Designing a nanobody against a protein arginine phosphatase

The target is a low molecular weight protein arginine phosphatase from a Bacillota bacterium.

Target sequence: MRKILMVCTGNTCRSAMAAALFKKYAAERQIEVMVDSAGLHAFGSEPASPQAQTVMQEHGIDLSGHRSKQVDFDLLDQYDLILTMTQDHKRYILNLRPDLANKVFLIKEFAYQERQETNPLNEKMNKADSDVSDPFGQSVAVYHRTATELLQAIEAILDAWQ

Starting nanobody: QVQLVESGGGLVQPRGSLRLSCAASGFTLFPASMSWYRQAPGKEREMVSTIRSGGKRINYSDSVKGRFTISRDNAKNTVYLHMNSLKPEDTAVYYCNAKSFSLNPWGQGTQVTVSS

Predicted structure:
């Protein structure tokens, strides 16, 4: 069973939604995973934002039990794959744990790689499209767009694993 | 220390078969995409085959499609290339590569020679 960690800054928006979406759609595909989430600068034990809870409920997900937590860098070894929302998140982790270089990816770049029909030398994703923008403090409509972006990446990964 | 080591190369007659192995140490194959490349004397290194992290999505170059089969064994931390119906044009050094966006190690290569 693959163990996956979703990472954003506060663990109340992007990574909370990503973990919930990944769990749901993996289960629908009968793919066994353990999915967790954490933040690089989380205040700890905060609920998911109201907008994240609203959007996830539209996907049939009750996120009301989510509580934010700080990444524990000493415990990252337990995960087989660590998916970050932005390039800065990935760089932050790898500055402190360079030994994890083989399992830390930007979620959209990992999805792009899993989708590729060929693997030519030096193939790269467009950097302008690589980050999942922070919806914090914005409307439910922005959270819908964020959830759509996350789900597109998640479906590409899960389809490659079927 | 992160390392890939290829083995199983050698001299073989046309229409023969070989199985190459690529053993990884210092990291686990998942979640890396794994590839075989080859380089003939005087030519650029070219992709032969790629296998994605889940072991289900596979690509082959047109020159080897139908003759070569890539697979991965997570329990042995090893990738294989089974080569059938070998031709003199397949003569090359074969390299294993792990592609992750943070880590892209290469092996030292194993020589395959198909003599006429």
């Amino acid at each position: 069973m693959r163990k996956i960690l979703m990472v954003c800054t506060g663990n109340t928006c992007r990574s909370a939604m990503a973990a919930a979406l990944f769990k749901k759609y993996a289960a629908e595909r009968q793919i066994e995973v353990m999915v967790d989430s954490a933040g690089l600068h989380a205040f700890g034990s905060e609920p998911a934002s109201p907008q994240a809870q609203t959007v996830m409920q539209e996907h049939g997900i009750d996120l009301s039990g989510h509580r934010s937590k700080q990444v524990d860098f000493d415990l990252l070894d337990q995960y087989d794959l660590i998916l970050t929302m932005t390039q800065d998140h990935k760089r932050y982790i790898l500055n402190l744990r360079p030994d994890l270089a083989n399992k830390v990816f930007l979620i959209k770049e990992f999805a792009y790689q899993e989708r590729q029909e060929t693997n030519p030398l030096n193939e790269k994703m467009n950097k302008a499209d690589s980050d999942v923008s922070d919806p914090f403090g914005q409307s439910v409509a922005v959270y819908h767009r964020t959830a759509t972006e996350l789900l597109q990446a998640i479906e590409a990964i899960l389809d490659a694993w079927q | 220390q992160v390392q890939l080591v290829e083995s199983g190369g050698g001299l073989v007659q046309p229409r023969g078969s070989l199985r190459l192995s690529c053993a990884a140490s210092g990291f686990t194959l998942f979640p890396a995409s794994m590839s075989w490349y080859r380089q003939a004397p005087g030519k650029e290194r070219e992709m032969v085959s790629t296998i994605r992290s889940g072991g289900k999505r596979i690509n082959y170059s047109d020159s080897v499609k139908g003759r070569f089969t890539i697979s991965r064994d997570n329990a042995k931390n090893t990738v294989y290339l089974h080569m059938n119906s070998l031709k003199p044009e397949d003569t090359a050094v074969y390299y294993c590569n792990a592609k992750s966006f943070s880590l892209n190690p290469w092996g030292q290569g194993t020589q395959v020679t198909v003599s006429s």

The target's site combines hydrophobic L81, F105, F110 and W161 with helical Q113 and E114 and the loop that follows them. Numbering runs sequentially along each chain, without an antibody scheme. All structures and binding effects here come from computer modelling rather than measurement. Each design is built on and compared with the baseline, the best design so far.

1. Q: Would the S33Y/S102N design be preferred over the starting baseline? A: No, the baseline is predicted to bind better. Binder S33 originally hydrogen-bonds to target Q113, and S102 rests against target A101. The mutant cannot be placed reliably, so contacts offer no explanation.

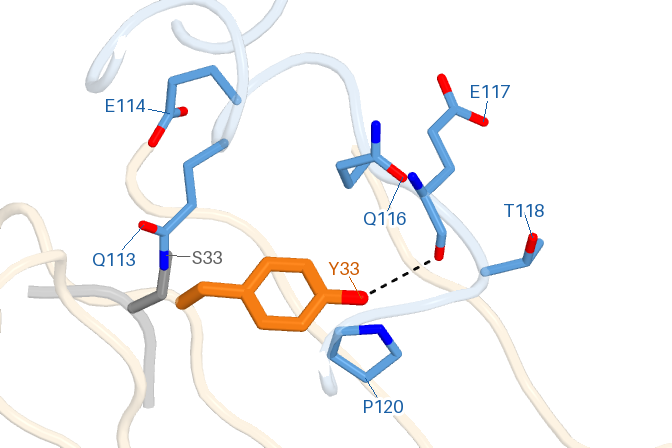
S33Y near target Q113 and Q116, with the old side chain gray, the new one orange and target residues blue. Each close-up shows one of several predicted models, with close polar atoms joined by dashes; the text follows the consensus of the predictions, so the two can differ.

2. Q: Is F30I/S53N/S100L an improvement? A: No, it is a predicted step backward. Binder F30 nestles among target R2, D80, L81 and W161, S53 hydrogen-bonds to target E114 and W161, and S100 meets target F105. No dependable arrangement emerges, and no single mutation can be blamed.

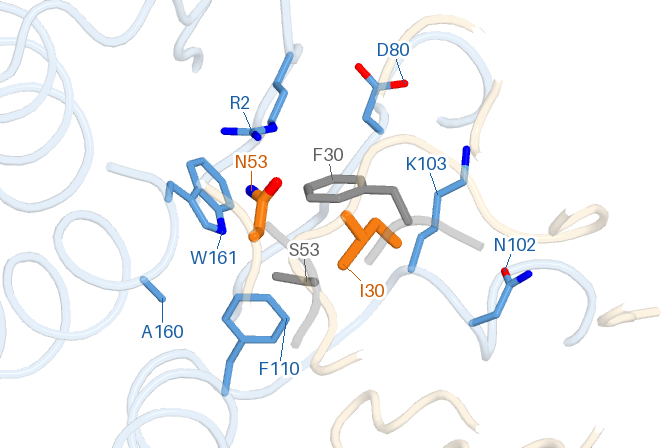
F30I and S53N near target R2, D80 and W161.

3. Q: Does S53D make a better or a worse binder? A: A worse one, by prediction. Its placement is uncertain, but aspartate would plausibly repel target E114, with which serine forms a hydrogen bond.

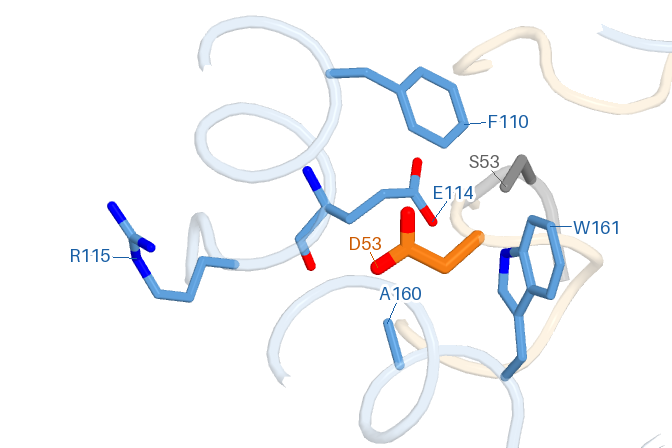
S53D laid onto the baseline pose, near target E114 and W161.

4. Q: Can we adopt F30L/K56A without losing binding? A: No, binding is expected to drop. Leucine may fill the aromatic ring's place beside target L81 and W161 less well. However, binder K56, which grazes the target's C-terminus, also changes, and the new geometry is unresolved.

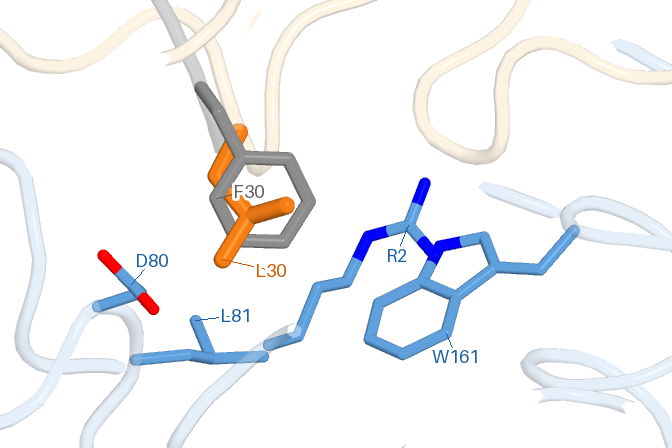
F30L near target R2, D80, L81 and W161.

5. Q: How does predicted affinity respond to S100P/L103K? A: It holds about steady. Proline keeps serine's contact with target F105, while lysine gives up leucine's contact with target N102. Binder F101 picks up that partner but leaves target E109 and Q113. These exchanges may cancel out, and the starting design remains the baseline.

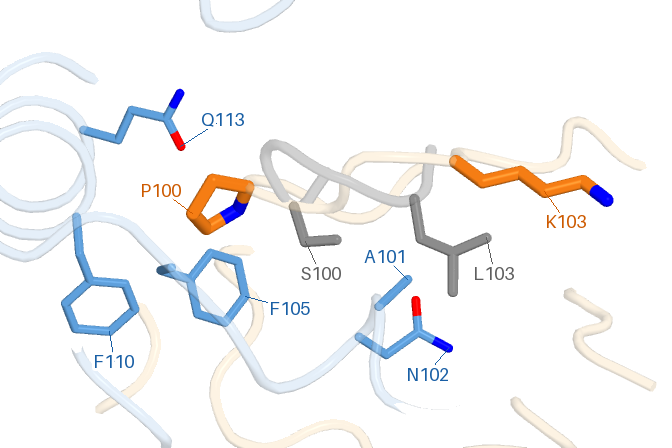
S100P and L103K near target A101, N102 and F105.

6. Q: Would F30E/F101L/L103P be preferred over the baseline? A: No, the baseline has better modelled binding. Three packing residues change, including binder F101, which lies against target F105, E109 and Q113. Glutamate beside target D80 may be unfavorable, though there is no trustworthy structure to check.

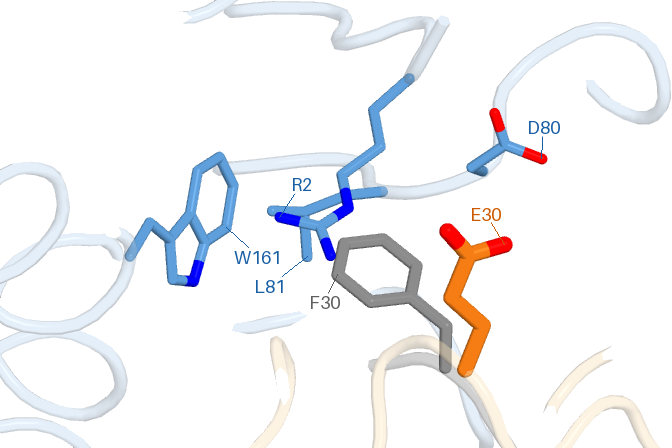
F30E laid onto the baseline pose, near target R2, D80 and W161.

7. Q: Is T28S an improvement? A: No, it is a computed step backward. Binder T28 only brushes target N102, yet removing its methyl group leaves the complex poorly defined. The contacts do not explain this.

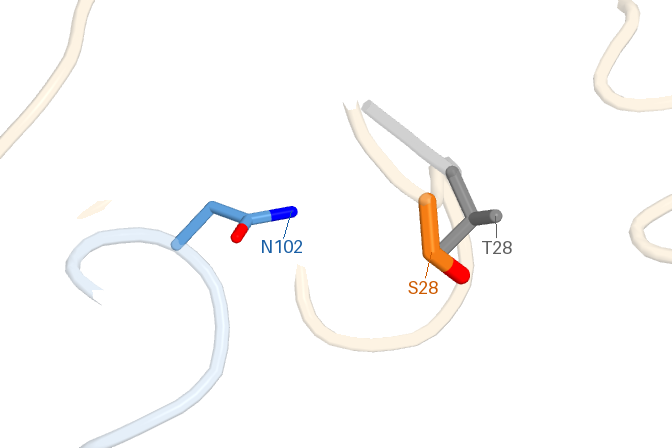
T28S beside target N102.

8. Q: Does S53K/G54S/K99R make the binder better or worse? A: Worse, in the prediction, and without a convincing placement. In the baseline, S53 and G54 sit by target E114 and W161, and the K99 backbone hydrogen-bonds to target Q113. Lysine may be too long to replace serine, but its effect is not isolated.

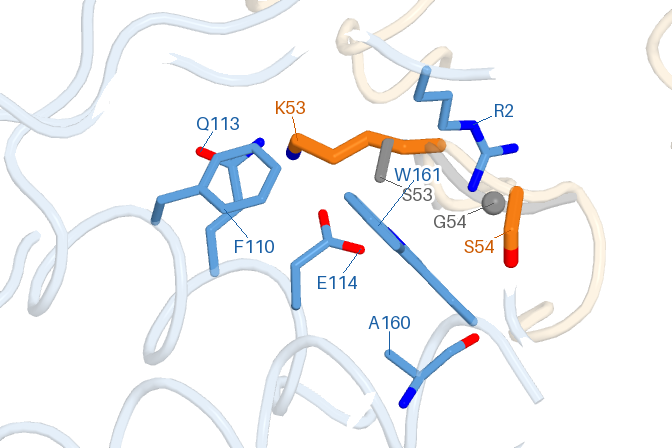
S53K and G54S laid onto the baseline pose, near target E114 and W161.

9. Q: Can we adopt S33Y/K99N/S102N without losing binding? A: Yes, predicted binding improves greatly, and this becomes the baseline. Y33 trades serine's hydrogen bond to target Q113 for packing there and bonds to the target's T118 and N119 backbone. Binder position 99 switches from target Q113 to the P120 backbone. Binder N102 keeps its contact with target A101 and adds hydrogen bonds to target K90 and the A101 and V104 backbone. Only K99N separates this from design 1, so it is decisive in this combination, perhaps by making room for tyrosine.

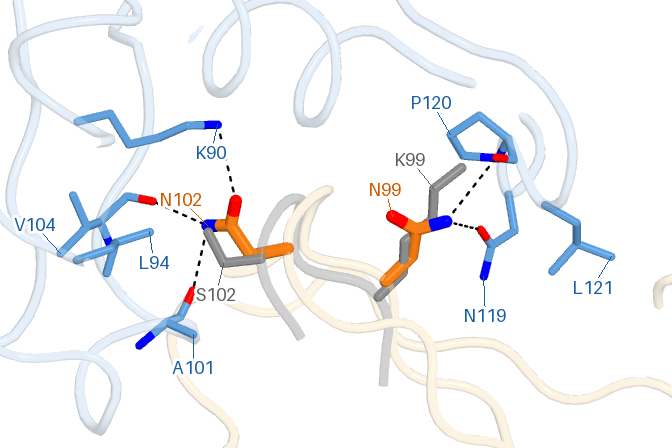
S102N and K99N near target K90, A101, V104 and P120.

10. Q: What happens to predicted affinity with P31Y/K56N? A: It falls sharply. Binder P31 fits among target L81, K103, F105 and F110, whereas binder K56 is peripheral. Tyrosine may overfill proline's niche, although the double mutant gives no reliable structure.

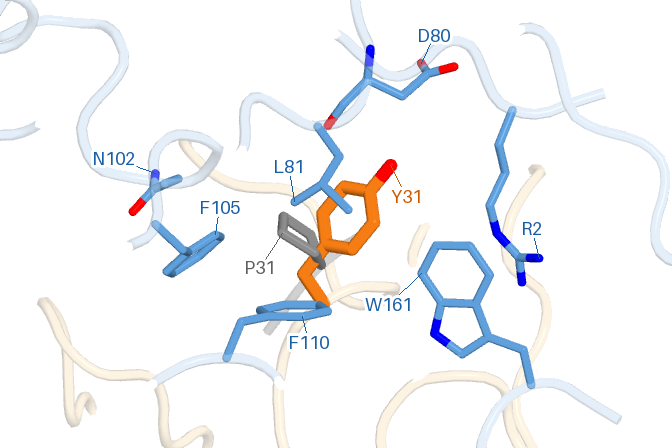
P31Y near target L81, F105 and F110.

11. Q: Would F30L/F101P be preferred over the baseline? A: No, the baseline is predicted to bind far better. The binder loses two aromatic rings, one against target L81 and W161, the other now against target E109, Y112, Q113 and M125. Lost packing is a plausible cause, but the new contacts are unknown.

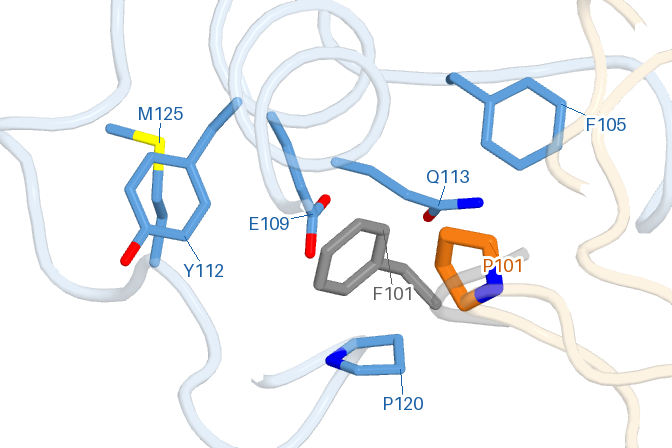
F101P near target E109, Y112, Q113 and M125.

12. Q: Is R52G an improvement? A: Yes, a predicted improvement, and it is carried forward. Arginine hydrogen-bonds to the target's E114 and Q116 backbone, while glycine makes no lasting contact. Binder R57 takes over the E114 bond, suggesting that removing bulk lets neighbors settle better.

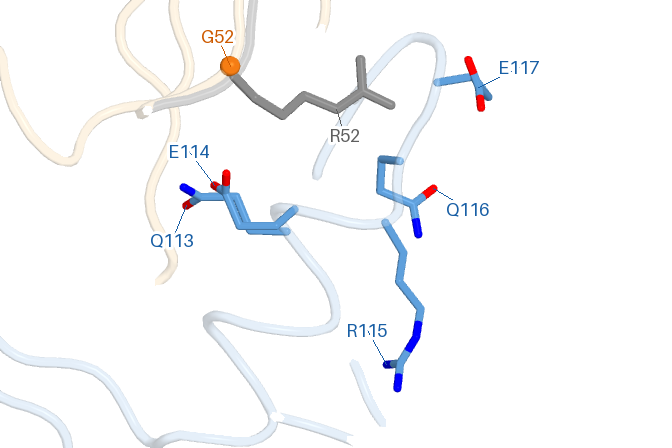
R52G near target E114 and Q116.

13. Q: Does Y33S/N99K/N102A make a better or a worse binder? A: A far worse one, as modelled. Binder positions 33 and 99 barely reach the target now, losing their packing against target Q113, N119 and L121. Alanine still touches target A101 but cannot make asparagine's side-chain hydrogen bonds. Any of these losses may contribute.

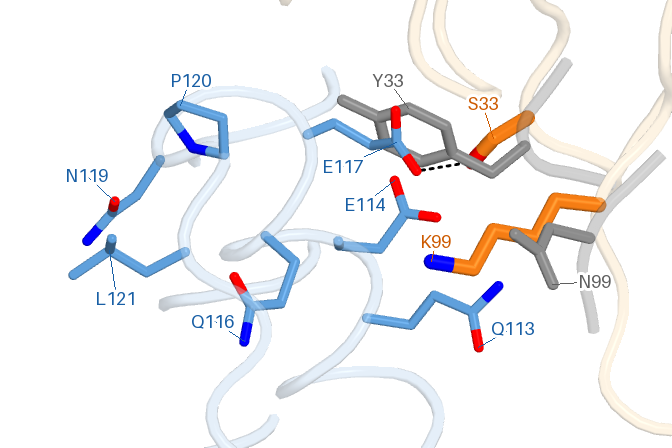
Y33S and N99K near target Q113, N119 and L121.

14. Q: Can we adopt S53R/N99S/S100V without losing binding? A: No, expected binding drops steeply. The original residues engage target E114 and W161, L121, and F105, respectively, and the mutant's position is uncertain. Every replacement tried at binder position 53 is larger than serine, so crowding is one possibility.

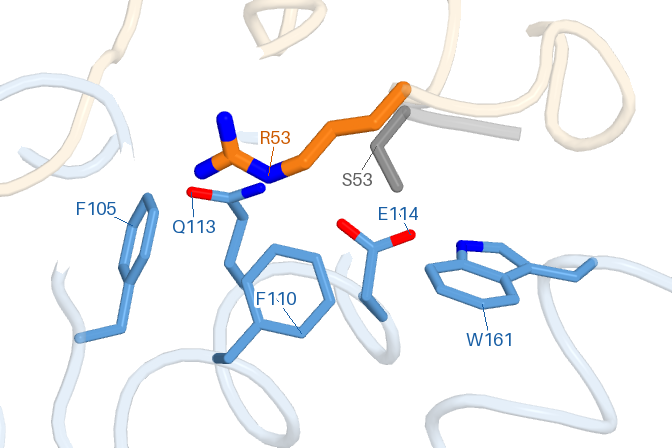
S53R laid onto the baseline pose, near target F110, E114 and W161.

15. Q: How does predicted affinity respond to G54L/R57T? A: It rises, and both mutations join the baseline. Leucine lies against target W161, which glycine hardly reaches. Threonine gives up arginine's bond to target E114 but hydrogen-bonds to target Q116 and the A160 backbone, while binder N59 also bonds to Q116. Either mutation could be responsible.

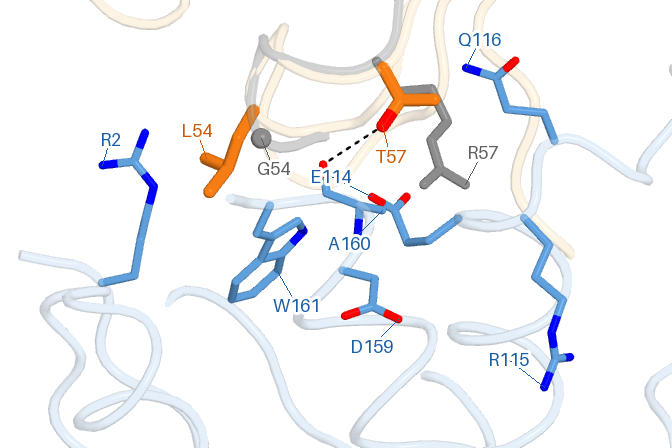
R57T and G54L near target Q116, A160 and W161.

16. Q: Would T28H/K56F be preferred over the baseline? A: No, the baseline's computed binding is far better. Histidine bonds to target N102 through its backbone, replacing threonine's side-chain bond. Phenylalanine touches target W161, as lysine does, and binder S53 loses a backbone bond to target E114. These modest shifts hardly explain so large a decline.

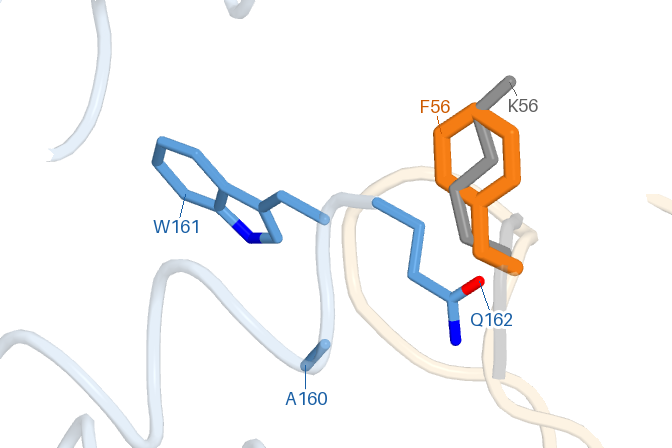
K56F near target A160, W161 and Q162.

17. Q: Is G52R an improvement? A: No, it is a predicted step backward. Arginine regains its bonds to the target's E114 and Q116 backbone, and binder Y33 gains bonds too, but binder T57 and N59 lose theirs to target Q116. As in design 12, arginine appears to compete with its neighbors.

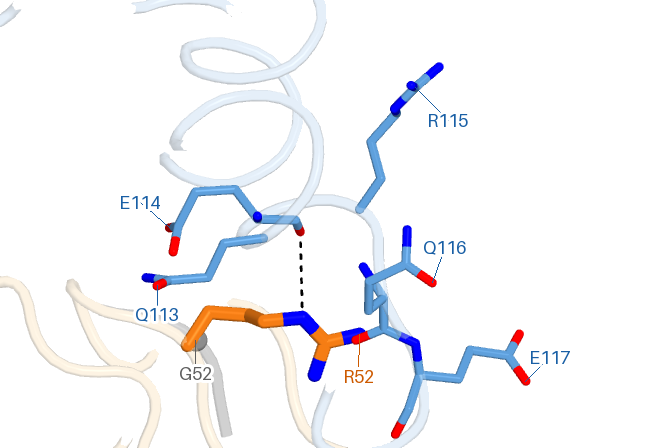
G52R near target E114, Q116 and E117.

The best overall is design 15, carrying S33Y, R52G, G54L, R57T, K99N and S102N. Its interface is confidently modelled, and it is predicted to bind far better than the start.

Final sequence: QVQLVESGGGLVQPRGSLRLSCAASGFTLFPAYMSWYRQAPGKEREMVSTIGSLGKTINYSDSVKGRFTISRDNAKNTVYLHMNSLKPEDTAVYYCNANSFNLNPWGQGTQVTVSS

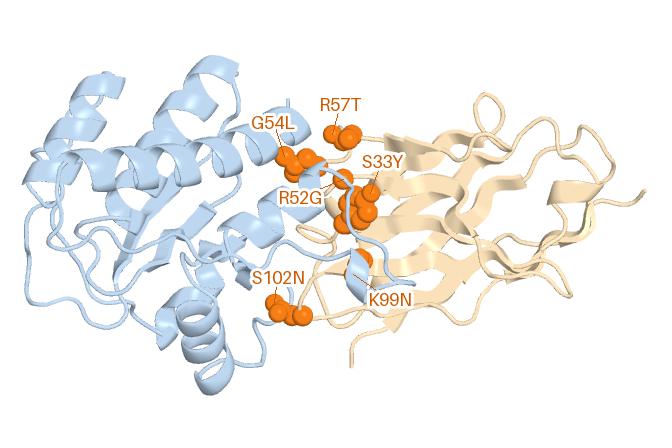
The final complex, with the target pale blue, the binder pale orange and side chains that differ from the start as orange spheres.

What does this target want from a binder? In CDR1, the predictions favor T28 hydrogen-bonding to target N102, aromatic F30 against target W161, and compact P31 in the hydrophobic patch. They favor Y33 against target Q113 together with two CDR3 asparagines: N99 beside target P120, and N102 bonding to target K90 and nearby backbone. Aromatic F101 covers target F105 and Y112, while framework Y37 and W106 meet target P120 and L121.

In CDR2, they favor a small hydroxyl at position 53 for target E114 and W161, glycine over arginine at 52, and hydrophobic L54 paired with polar T57. They disfavor aspartate at 53, serine at 28, and the Y33/N102 pair while K99 remains. Enlarging P31 or S53, or removing the rings at 30 and 101, also looks risky, though that evidence comes mostly from combined mutations.